# Fitting an antibody to a Vibrio Cro/Cl family regulator

A largely helical surface that mixes exposed hydrocarbon with amides and charges poses a chemical problem: a binder must cover the greasy parts without stranding polar groups that were paired with water. Here that surface belongs to a Cro/Cl family transcriptional regulator from Vibrio, and the binder is an antibody Fv. Every structure is a model, and every binding outcome is a prediction from scoring the modeled interface, not a measurement.

Target sequence: MNKLREFLNGLSPIDQSQFATDCGTTIASLRTAISKKSKLGAALCMKIEVQSHQKVTRLDLLSTTDCLAIWPNEFNRSNLELNL

Starting design, the initial lead: VH: EVQLVESGAEVKKPGASVKVSCKASGYNFTVGQIHWVRQAPGQRLEWMGWINPDLDITKYSQKFQDRVTITRDTSASTAYMELSSLRSEDTAIYYCARYVVYLDDDTESGETIDEWYWGQGTLVTVSS VL: QSALTQPASVSGSPGQSITISCTGTSSDVGSLNYVSWFQQHPGKAPKLMLYDVSKRPSGVSSRFSGSKSGNTASLTISGLQAEDEADYYCSSLTISSKLVFGGGTKLTVL

Modelled complex:
């Protein structure tokens, strides 16, 4: 969540809103989720990675355990364990 | 403490170019925008453009878009503004300024705080 | 891009209230809530006094307040003090992610 916060803080308020819209959500929803440290849904995390051009990744937004559970074909256990 | 330190005053002839630097310290340089704003003696503030240092994305005022180039060097935490084809009416103080919108960490409401931090200004004098 | 329209000057006596207007268009002040106000004393860089129409930064006196109606934003200074004598600039983001300043207002405290 800190990476998402820093990424958004680099954008004007208008560009923050456009980014949120491009991710299929609202900037108010993203700000509230960051502020409350809420877990984001898998689809939203993927959209954030795509729309940020990988400046914010799914591993920046979700735990290693969650990424393994949601995307088992993209995150192999050996590779993630080496990174832990 | 956030600081923006601009390069020293410049004296230029008409037709030359000037490049003003803005060295940032006290924060993560990639967070926020750097704006360039000028003020001729006794005149109003004029917005020239901004850069997002992380994405290397720029926006320019229509008035200046053909003559201004804003760049950055993230390894030096420094932004630059270059103005070409100088005229006497370009004589002004040139400010760099950081604009950032933070989430208020003390609430869970999603409220934001705007901050502006200004450099000391760089006097550019254009005379024949 | 046209500057936002401000009165060239306003004046008031100590203890009074004054209001400075800032008129833009539907592409900035009218459609967005990203209006800021800056105070500038002679020889100094601008200082942020208000943002998002009416929000005060930490350390700015509650004597400064802001509002917006249609294409016009307003800065109100209550309990006017000698140190409030300065130039005041409004600014707005535009729908194209640019910034525009007003022409500035010289506040004189008599």
């Amino acid at each position: 969540m800190n990476k998402l916060r820093e990424f958004l803080n680099g954008l004007s308020p208008i560009d923050q809103s456009q980014f949120a819209t491009d991710c299929g959500t609202t900037i108010a929803s993203l700000r509230t989720a960051i502020s409350k440290k809420s877990k984001l849904g898998a689809a939203l995390c993927m959209k954030i990675e795509v729309q940020s051009h990988q400046k914010v990744t799914r591993l920046d937004l979700l735990s290693t355990t969650d990424c393994l559970a949601i995307w088992p074909n993209e995150f192999n256990r050996s590779n993630l364990e080496l990174n832990l | 403490e956030v600081q923006l330190v601009e390069s020293g005053a410049e004296v230029k002839k008409p037709g030359a170019s000037v490049k003003v630097s803005c060295k940032a310290s006290g924060y993560n340089f990639t967070v926020g925008q750097i704006h360039w704003v000028r003020q001729a003696p006794g005149q109003r503030l004029e917005w020239m453009g901004w850069i997002n240092p992380d994405l290397d994305i720029t926006k320019y005022s229509q008035k200046f878009q053909d003559r201004v180039t804003i760049t950055r060097d993230t390894s030096a935490s420094t932004a630059y503004m270059e103005l070409s084809s100088l005229r006497s009416e370009d004589t002004a103080i040139y400010y760099c300024a950081r604009y950032v919108v933070y989430l208020d960490d003390d609430t869970e409401s999603g409220e934001t705080i705007d901050e502006w931090y200004w450099g000391q200004g760089t006097l550019v004098t254009v005379s024949s | 891009q046209s500057a936002l329209t401000q009165p060239a000057s306003v004046s008031g006596s100590p203890g009074q209230s004054i209001t400075i207007s800032c008129t833009g268009t539907s592409s900035d002040v009218g459609s967005l809530n990203y209006v800021s106000w800056f105070q500038q004393h002679p020889g100094k860089a601008p200082k942020l006094m208000l943002y998002d129409v009416s929000k005060r930064p930490s350390g700015v006196s509650s004597r400064f307040s802001g509002s917006k109606s249609g294409n016009t934003a307003s800065l109100t200074i209550s309990g006017l003090q000698a140190e409030d004598e300065a130039d005041y600039y409004c600014s707005s983001l535009t729908i194209s992610s640019k910034l525009v300043f007003g022409g500035g207002t010289k506040l004189t405290v008599l």

Numbering runs sequentially along each chain, not by an antibody convention.

## Trial 1: heavy-chain Val31Ala, Leu55Asp and Val100Met

Val31 (CDR-H1) rests against target Glu6 and Asn9, Leu55 (CDR-H2) against target Phe7 and Lys55, and Val100 (CDR-H3) against target Asn9. Predicted affinity decreases sharply, so the lead stands. No reliable complex emerges. A carboxylate may suit the aromatic ring poorly, though any of the replacements could be responsible.

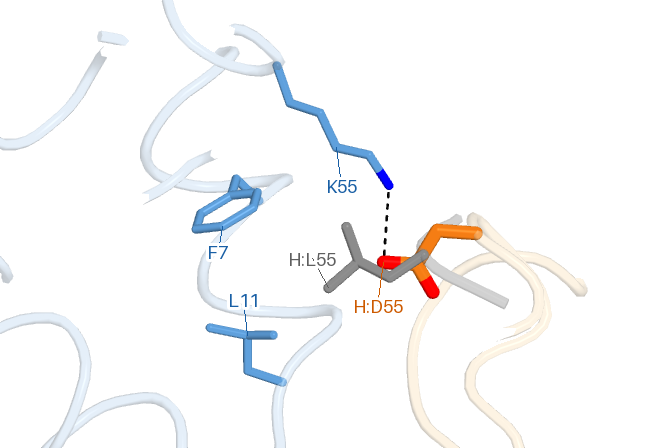
Heavy-chain Leu55Asp near target Phe7, Leu11 and Lys55, with the old side chain gray, the new one orange and target residues blue. The close-ups each come from a single predicted structure, whose polar contacts are dashed; some don't hold up in repeat predictions, and the text doesn't count them.

## Trial 2: heavy-chain Asp54Gly and Asp105Ser, light-chain Thr94Ile

Heavy-chain Asp54 and Asp105 form salt bridges with target Lys55 and Arg5, respectively, while light-chain Thr94 grazes target Ile14. The set is predicted to impair binding and is dropped. Gly54 only brushes the lysine, Ser105 loses contact and Ile94 stays peripheral. Lost packing at 54 or lost charge pairing at 105 may be the cost.

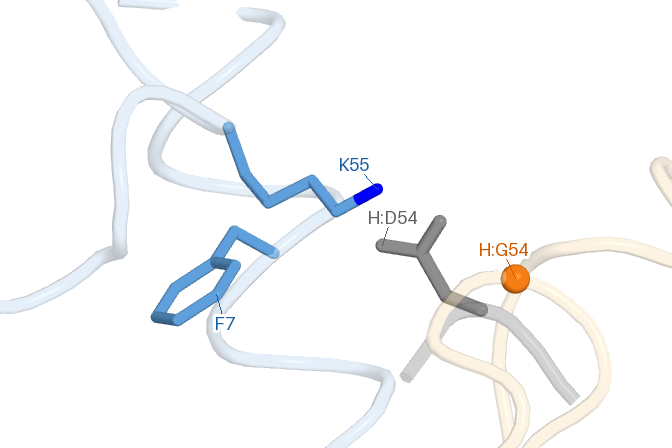
Heavy-chain Asp54Gly beside target Phe7 and Lys55.

## Trial 3: heavy-chain Gln33Thr and Leu103Tyr

Gln33 skims target Gly10, Leu11 and Ser12, while Leu103, in CDR-H3, lies against target Arg5, Arg31 and Ile34. This pair is far inferior by the score and is discarded. The model cannot place it confidently. A rigid ring may fit badly at 103, but Thr33 could also be at fault.

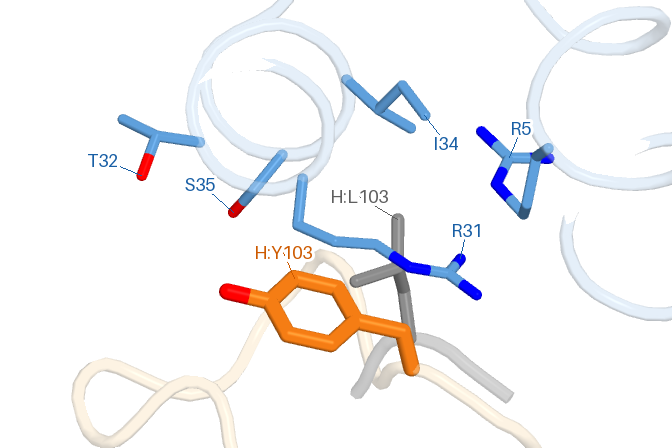
Heavy-chain Leu103Tyr among target Arg5, Arg31, Ile34 and Ser35.

## Trial 4: heavy-chain Asn52Ala, Tyr102Arg and Gly110Asp

Asn52 hydrogen-bonds to the backbone of target Gly10. Tyr102 grazes target Asn9, and Gly110 skims target Arg31, Thr32 and Ser35. The replacements are predicted to be severely damaging and are not kept. The binding mode becomes uncertain. Alanine cannot make asparagine's side-chain hydrogen bond, and replacing glycine may strain CDR-H3.

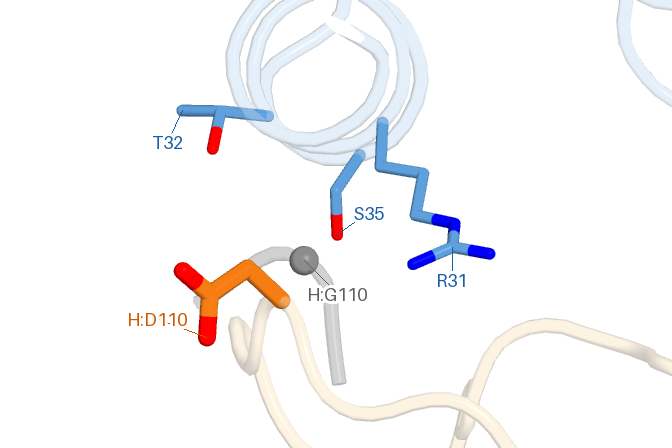
Heavy-chain Gly110Asp, laid onto the earlier design's pose, near target Arg31, Thr32 and Ser35.

## Trial 5: heavy-chain Tyr102Phe, Asp105Glu and Thr112Val

Tyr102 brushes target Asn9, Asp105 pairs with target Arg5, and Thr112 leans on target Arg31. Predicted affinity decreases, leaving the lead unchanged. Phe102 and Val112 keep their predecessors' contacts, but Glu105 loses the salt bridge in this model, a possible cause.

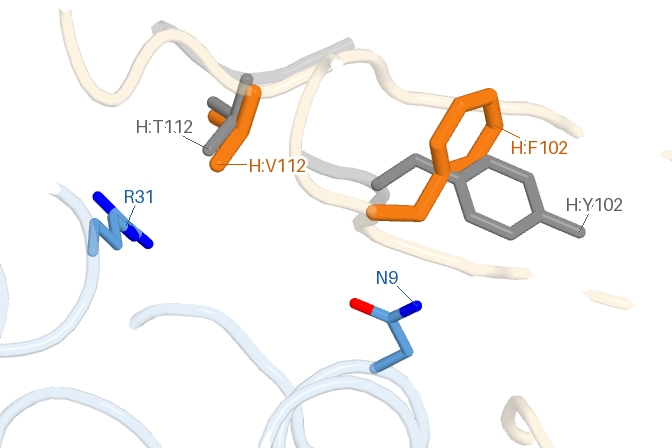
Heavy-chain Thr112Val and Tyr102Phe with target Asn9 and Arg31.

## Trial 6: heavy-chain Leu55Ile and Asp105Ser, light-chain Ser97Lys

Heavy-chain Leu55 covers target Phe7 and Lys55, and heavy-chain Asp105 pairs with target Arg5. Light-chain Ser97 (CDR-L3) hydrogen-bonds to target Asp15. The combination is predicted to diminish binding greatly and is rejected. With no dependable pose, the cause is unresolved, although lysine may be too long for serine's place despite its complementary charge.

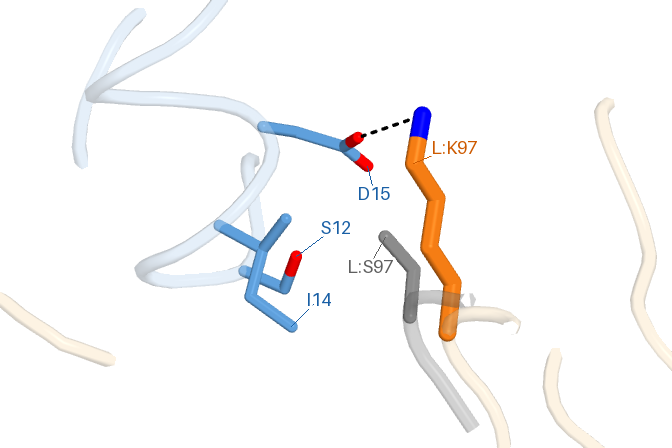
Light-chain Ser97Lys near target Ser12, Ile14 and Asp15.

## Trial 7: heavy-chain Asp54Asn and Leu103Met

Asp54 packs and pairs with target Lys55, and Leu103 touches target Arg5, Arg31 and Ile34. Predicted affinity increases, and this variant becomes the current lead.

Asn54 still packs against the lysine, so that salt bridge appears dispensable. Met103 keeps target Arg31 and Ile34 but leaves Arg5. Heavy-chain Thr107 and Glu108 lose contacts with target Ser35 and Lys36, respectively. Flexible methionine may fit better, but the contacts do not explain the gain.

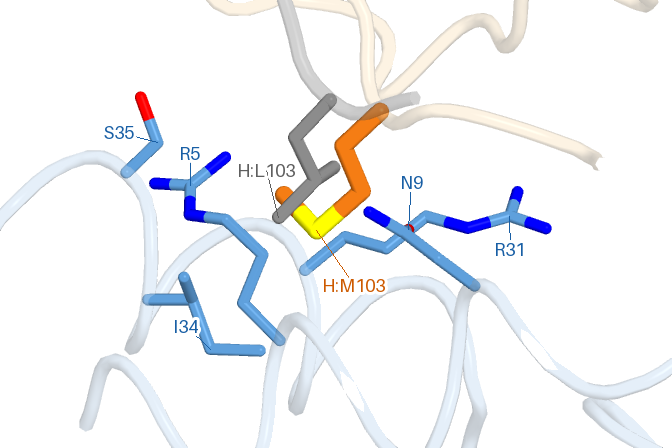
Heavy-chain Leu103Met among target Arg5, Asn9, Arg31, Ile34 and Ser35.

## Trial 8: heavy-chain Val101Asn, light-chain Pro57Ile and Leu99Val

Heavy-chain Val101 sits against target Pro13, and neither light-chain residue holds a steady contact. These replacements are predicted to boost binding, and all enter the current lead.

Asn101 retains the proline contact and hydrogen-bonds to target Gln16 through backbone and side chain, while heavy-chain Tyr102 settles against target Asn9. Amides can both donate and accept hydrogen bonds, making Asn101 the likeliest contributor. The light-chain replacements remain out of contact, though indirect effects are possible.

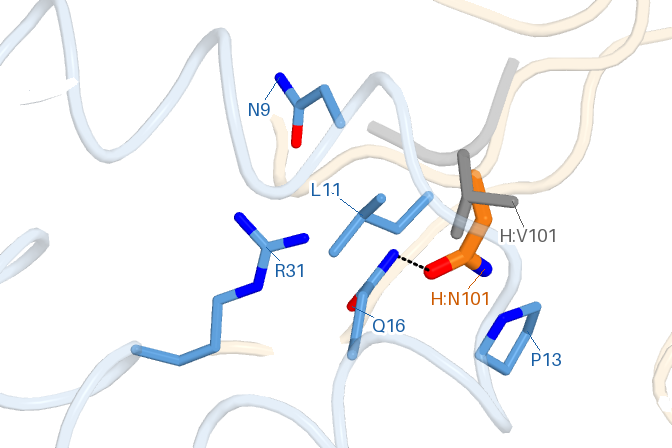
Heavy-chain Val101Asn with target Asn9, Pro13 and Gln16.

## Trial 9: heavy-chain Asp106Glu, Thr107Ser and Ile113Val

Of these CDR-H3 residues, only Thr107 reaches the target, brushing Ser35. The set is predicted to be tolerated, with essentially no change, and the current lead stays. Ser107 gains a backbone hydrogen bond to that serine, and the others remain out of contact. The bond may simply replace one with water.

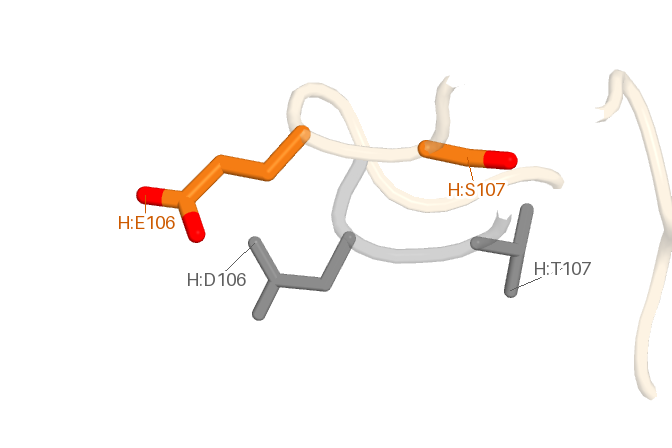
Heavy-chain Thr107Ser and Asp106Glu, with no target residue close enough to draw.

## Trial 10: heavy-chain Leu55Asp and Tyr99Thr, light-chain Tyr34Asn

Heavy-chain Leu55 contacts target Phe7 and Lys55. Two tyrosines flank target Pro13: heavy-chain Tyr99 also meets target Ser12, and light-chain Tyr34 (CDR-L1) meets target Ile14. Predicted affinity decreases steeply, and nothing is carried forward. The variant has no convincing placement, plausibly because small polar groups replace so much nonpolar surface.

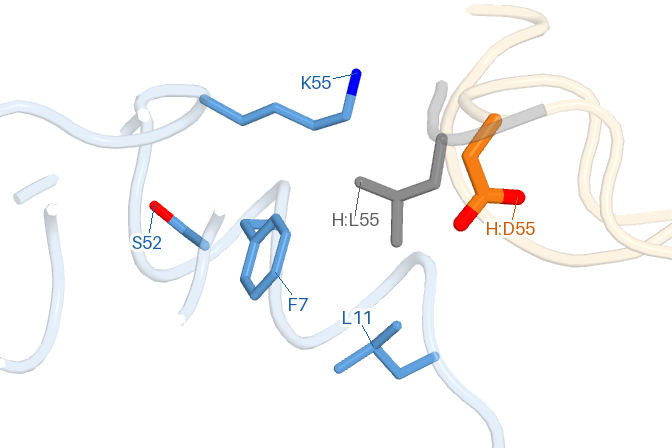
Heavy-chain Leu55Asp facing target Phe7, Leu11, Ser52 and Lys55.

## Trial 11: heavy-chain Leu55Asn, light-chain Tyr34Leu

Heavy-chain Leu55 lies on target Phe7 and Lys55, and light-chain Tyr34 on target Pro13 and Ile14. By the score, the pair is far inferior to the current lead, which stays. Asn55 loses the phenylalanine and barely reaches the lysine. Light-chain Leu34 keeps its partners, and neighboring Leu32 gains packing on target Ile14. Uncovering the phenylalanine may be costly, as may losing tyrosine's flat face.

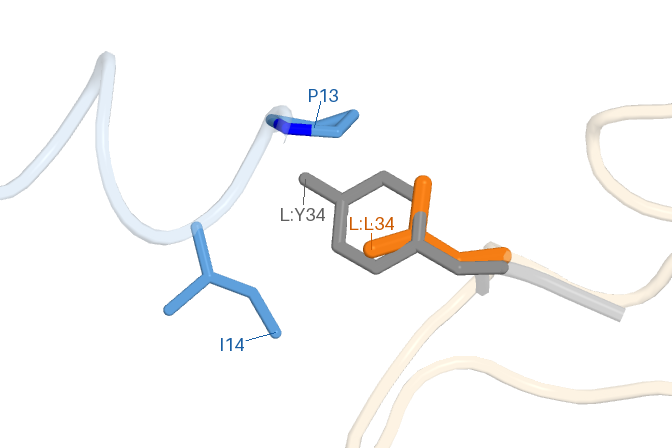
Light-chain Tyr34Leu against target Pro13 and Ile14.

## Trial 12: heavy-chain Tyr102Arg, Asp106Glu and Glu111Asp

Tyr102 rests on target Asn9, while the two acids have no stable target partner. The trio is predicted to improve binding and joins the current lead.

Arg102 keeps the contact, and the acids still make none. Nearby, heavy-chain Met103 gains a backbone hydrogen bond to target Asn9, and heavy-chain Thr112 packs against target Arg31, suggesting that CDR-H3 seats better. No replacement can be credited alone. Tyr102Arg also appears in trial 4, a reminder that outcomes depend on context.

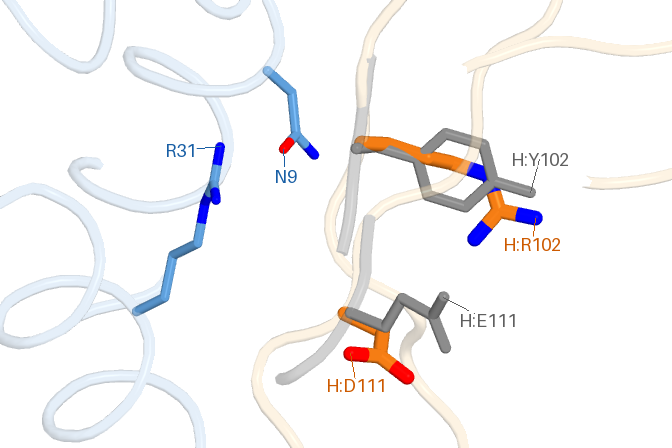
Heavy-chain Tyr102Arg and Glu111Asp with target Asn9 and Arg31.

## Trial 13: heavy-chain Asn54Pro and Asn101Ile, light-chain Ser97Tyr

Heavy-chain Asn54 now makes a backbone hydrogen bond to target Lys55. Heavy-chain Asn101 engages target Pro13 and Gln16, and light-chain Ser97 bonds to target Asp15. The set is predicted to impair binding severely and is dropped. No trustworthy complex results. Proline constrains the backbone, isoleucine lacks an amide and tyrosine is bulky, so each could disrupt hydrogen bonding.

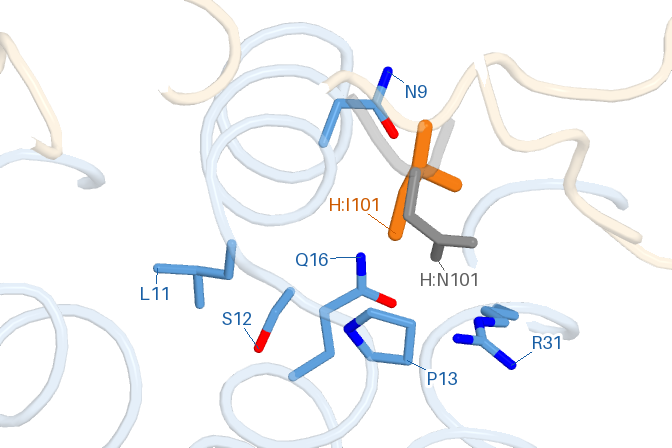
Heavy-chain Asn101Ile, laid onto the earlier design's pose, near target Pro13 and Gln16.

## Trial 14: heavy-chain Arg102Lys and Asp105Glu, light-chain Tyr34Gln

Heavy-chain Arg102 touches target Asn9, heavy-chain Asp105 pairs with target Arg5, and light-chain Tyr34 covers target Pro13 and Ile14. Predicted affinity decreases markedly, so the current lead holds.

Lys102 keeps its contact, and this time Glu105 keeps the salt bridge, but Gln34 loses the isoleucine. Light-chain Leu93 shifts from target Pro13 to Ser12, heavy-chain Tyr99 leaves that serine, and heavy-chain Met103 loses its hydrogen bond. Disturbed packing around the proline is a plausible cause.

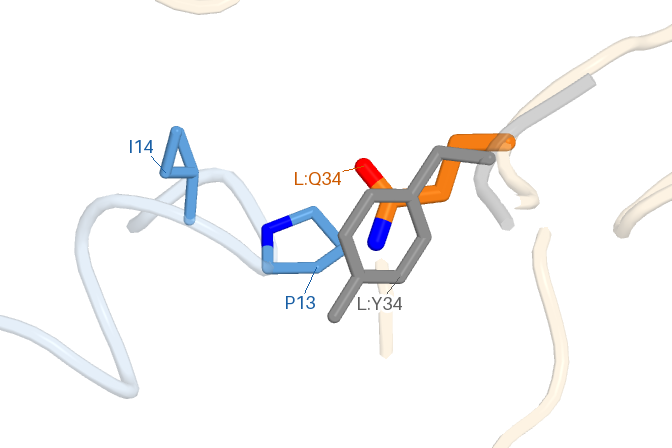
Light-chain Tyr34Gln beside target Pro13 and Ile14.

## Trial 15: heavy-chain Tyr99Asn and Glu108Ile, light-chain Ile95Leu

Heavy-chain Tyr99 lies against target Ser12 and Pro13, the backbone of heavy-chain Glu108 bonds to target Ser35, and light-chain Ile95 grazes target Ile14. The replacements are predicted to diminish binding and are set aside. Asn99 loses contact, Ile108 loses the bond and Leu95 stays marginal. These losses probably outweigh a new hydrogen bond from heavy-chain Gln33 to the target Gly10 backbone.

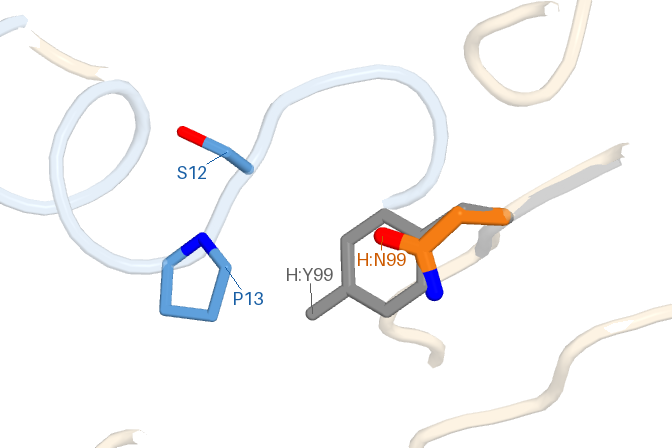
Heavy-chain Tyr99Asn near target Ser12 and Pro13.

## Trial 16: light-chain Leu32Phe and Leu93Phe

Leu32 brushes target Ile14, while Leu93 packs against target Pro13 and Ile14. This variant is inferior by the score and is not adopted. Phe32 gains packing on the isoleucine, but Phe93 trades that residue for target Ser12, which heavy-chain Tyr99 no longer contacts. The added rings may crowd this patch.

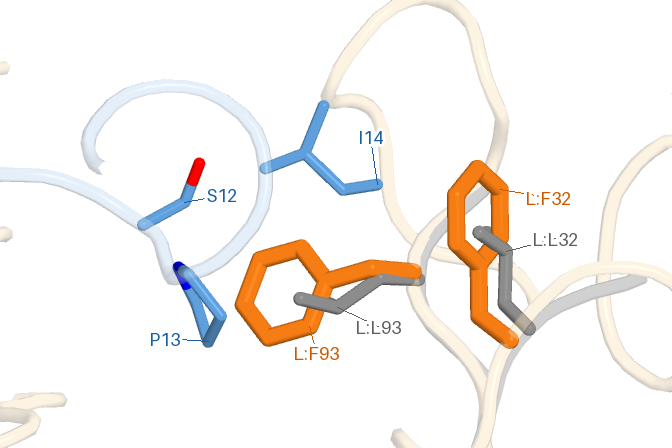
Light-chain Leu93Phe and Leu32Phe around target Ser12, Pro13 and Ile14.

## What this target wants from a binder

The best design comes from trial 12, with a confidently modeled interface and predicted affinity far above the start. It carries heavy-chain Asp54Asn, Val101Asn, Tyr102Arg, Leu103Met, Asp106Glu and Glu111Asp, plus light-chain Pro57Ile and Leu99Val.

Final sequence: VH: EVQLVESGAEVKKPGASVKVSCKASGYNFTVGQIHWVRQAPGQRLEWMGWINPNLDITKYSQKFQDRVTITRDTSASTAYMELSSLRSEDTAIYYCARYVNRMDDETESGDTIDEWYWGQGTLVTVSS VL: QSALTQPASVSGSPGQSITISCTGTSSDVGSLNYVSWFQQHPGKAPKLMLYDVSKRISGVSSRFSGSKSGNTASLTISGLQAEDEADYYCSSLTISSKVVFGGGTKLTVL

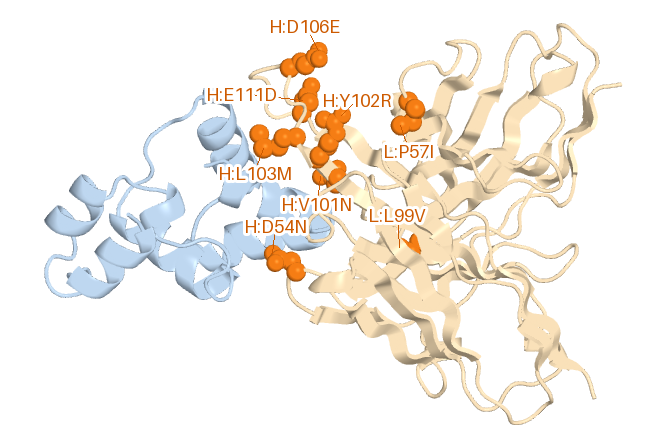
The final complex, with the target pale blue, the binder pale orange and side chains that differ from the start as orange spheres.

Because replacements come in groups, preferences at single positions are inferences. The predictions favor nonpolar cover for the target's exposed hydrocarbon. Heavy-chain Tyr99 and light-chain Tyr34 and Leu93 surround the target's Pro13–Ile14 patch, heavy-chain Leu55 covers target Phe7, and flexible heavy-chain Met103 lies against target Arg31 and Ile34.

Around these, they favor compact polar partners: heavy-chain Asn52 for the target Gly10 backbone, Asn54 for target Lys55, Asn101 for target Gln16 and Asp105 for target Arg5, with light-chain Ser97 for target Asp15. Heavy-chain Val31, Val100 and Arg102 gather around target Asn9.

The predictions argue against small polar residues in place of heavy-chain Leu55 or either tyrosine flanking the target's proline, and against extra bulk at heavy-chain 103 or light-chain 93 and 97.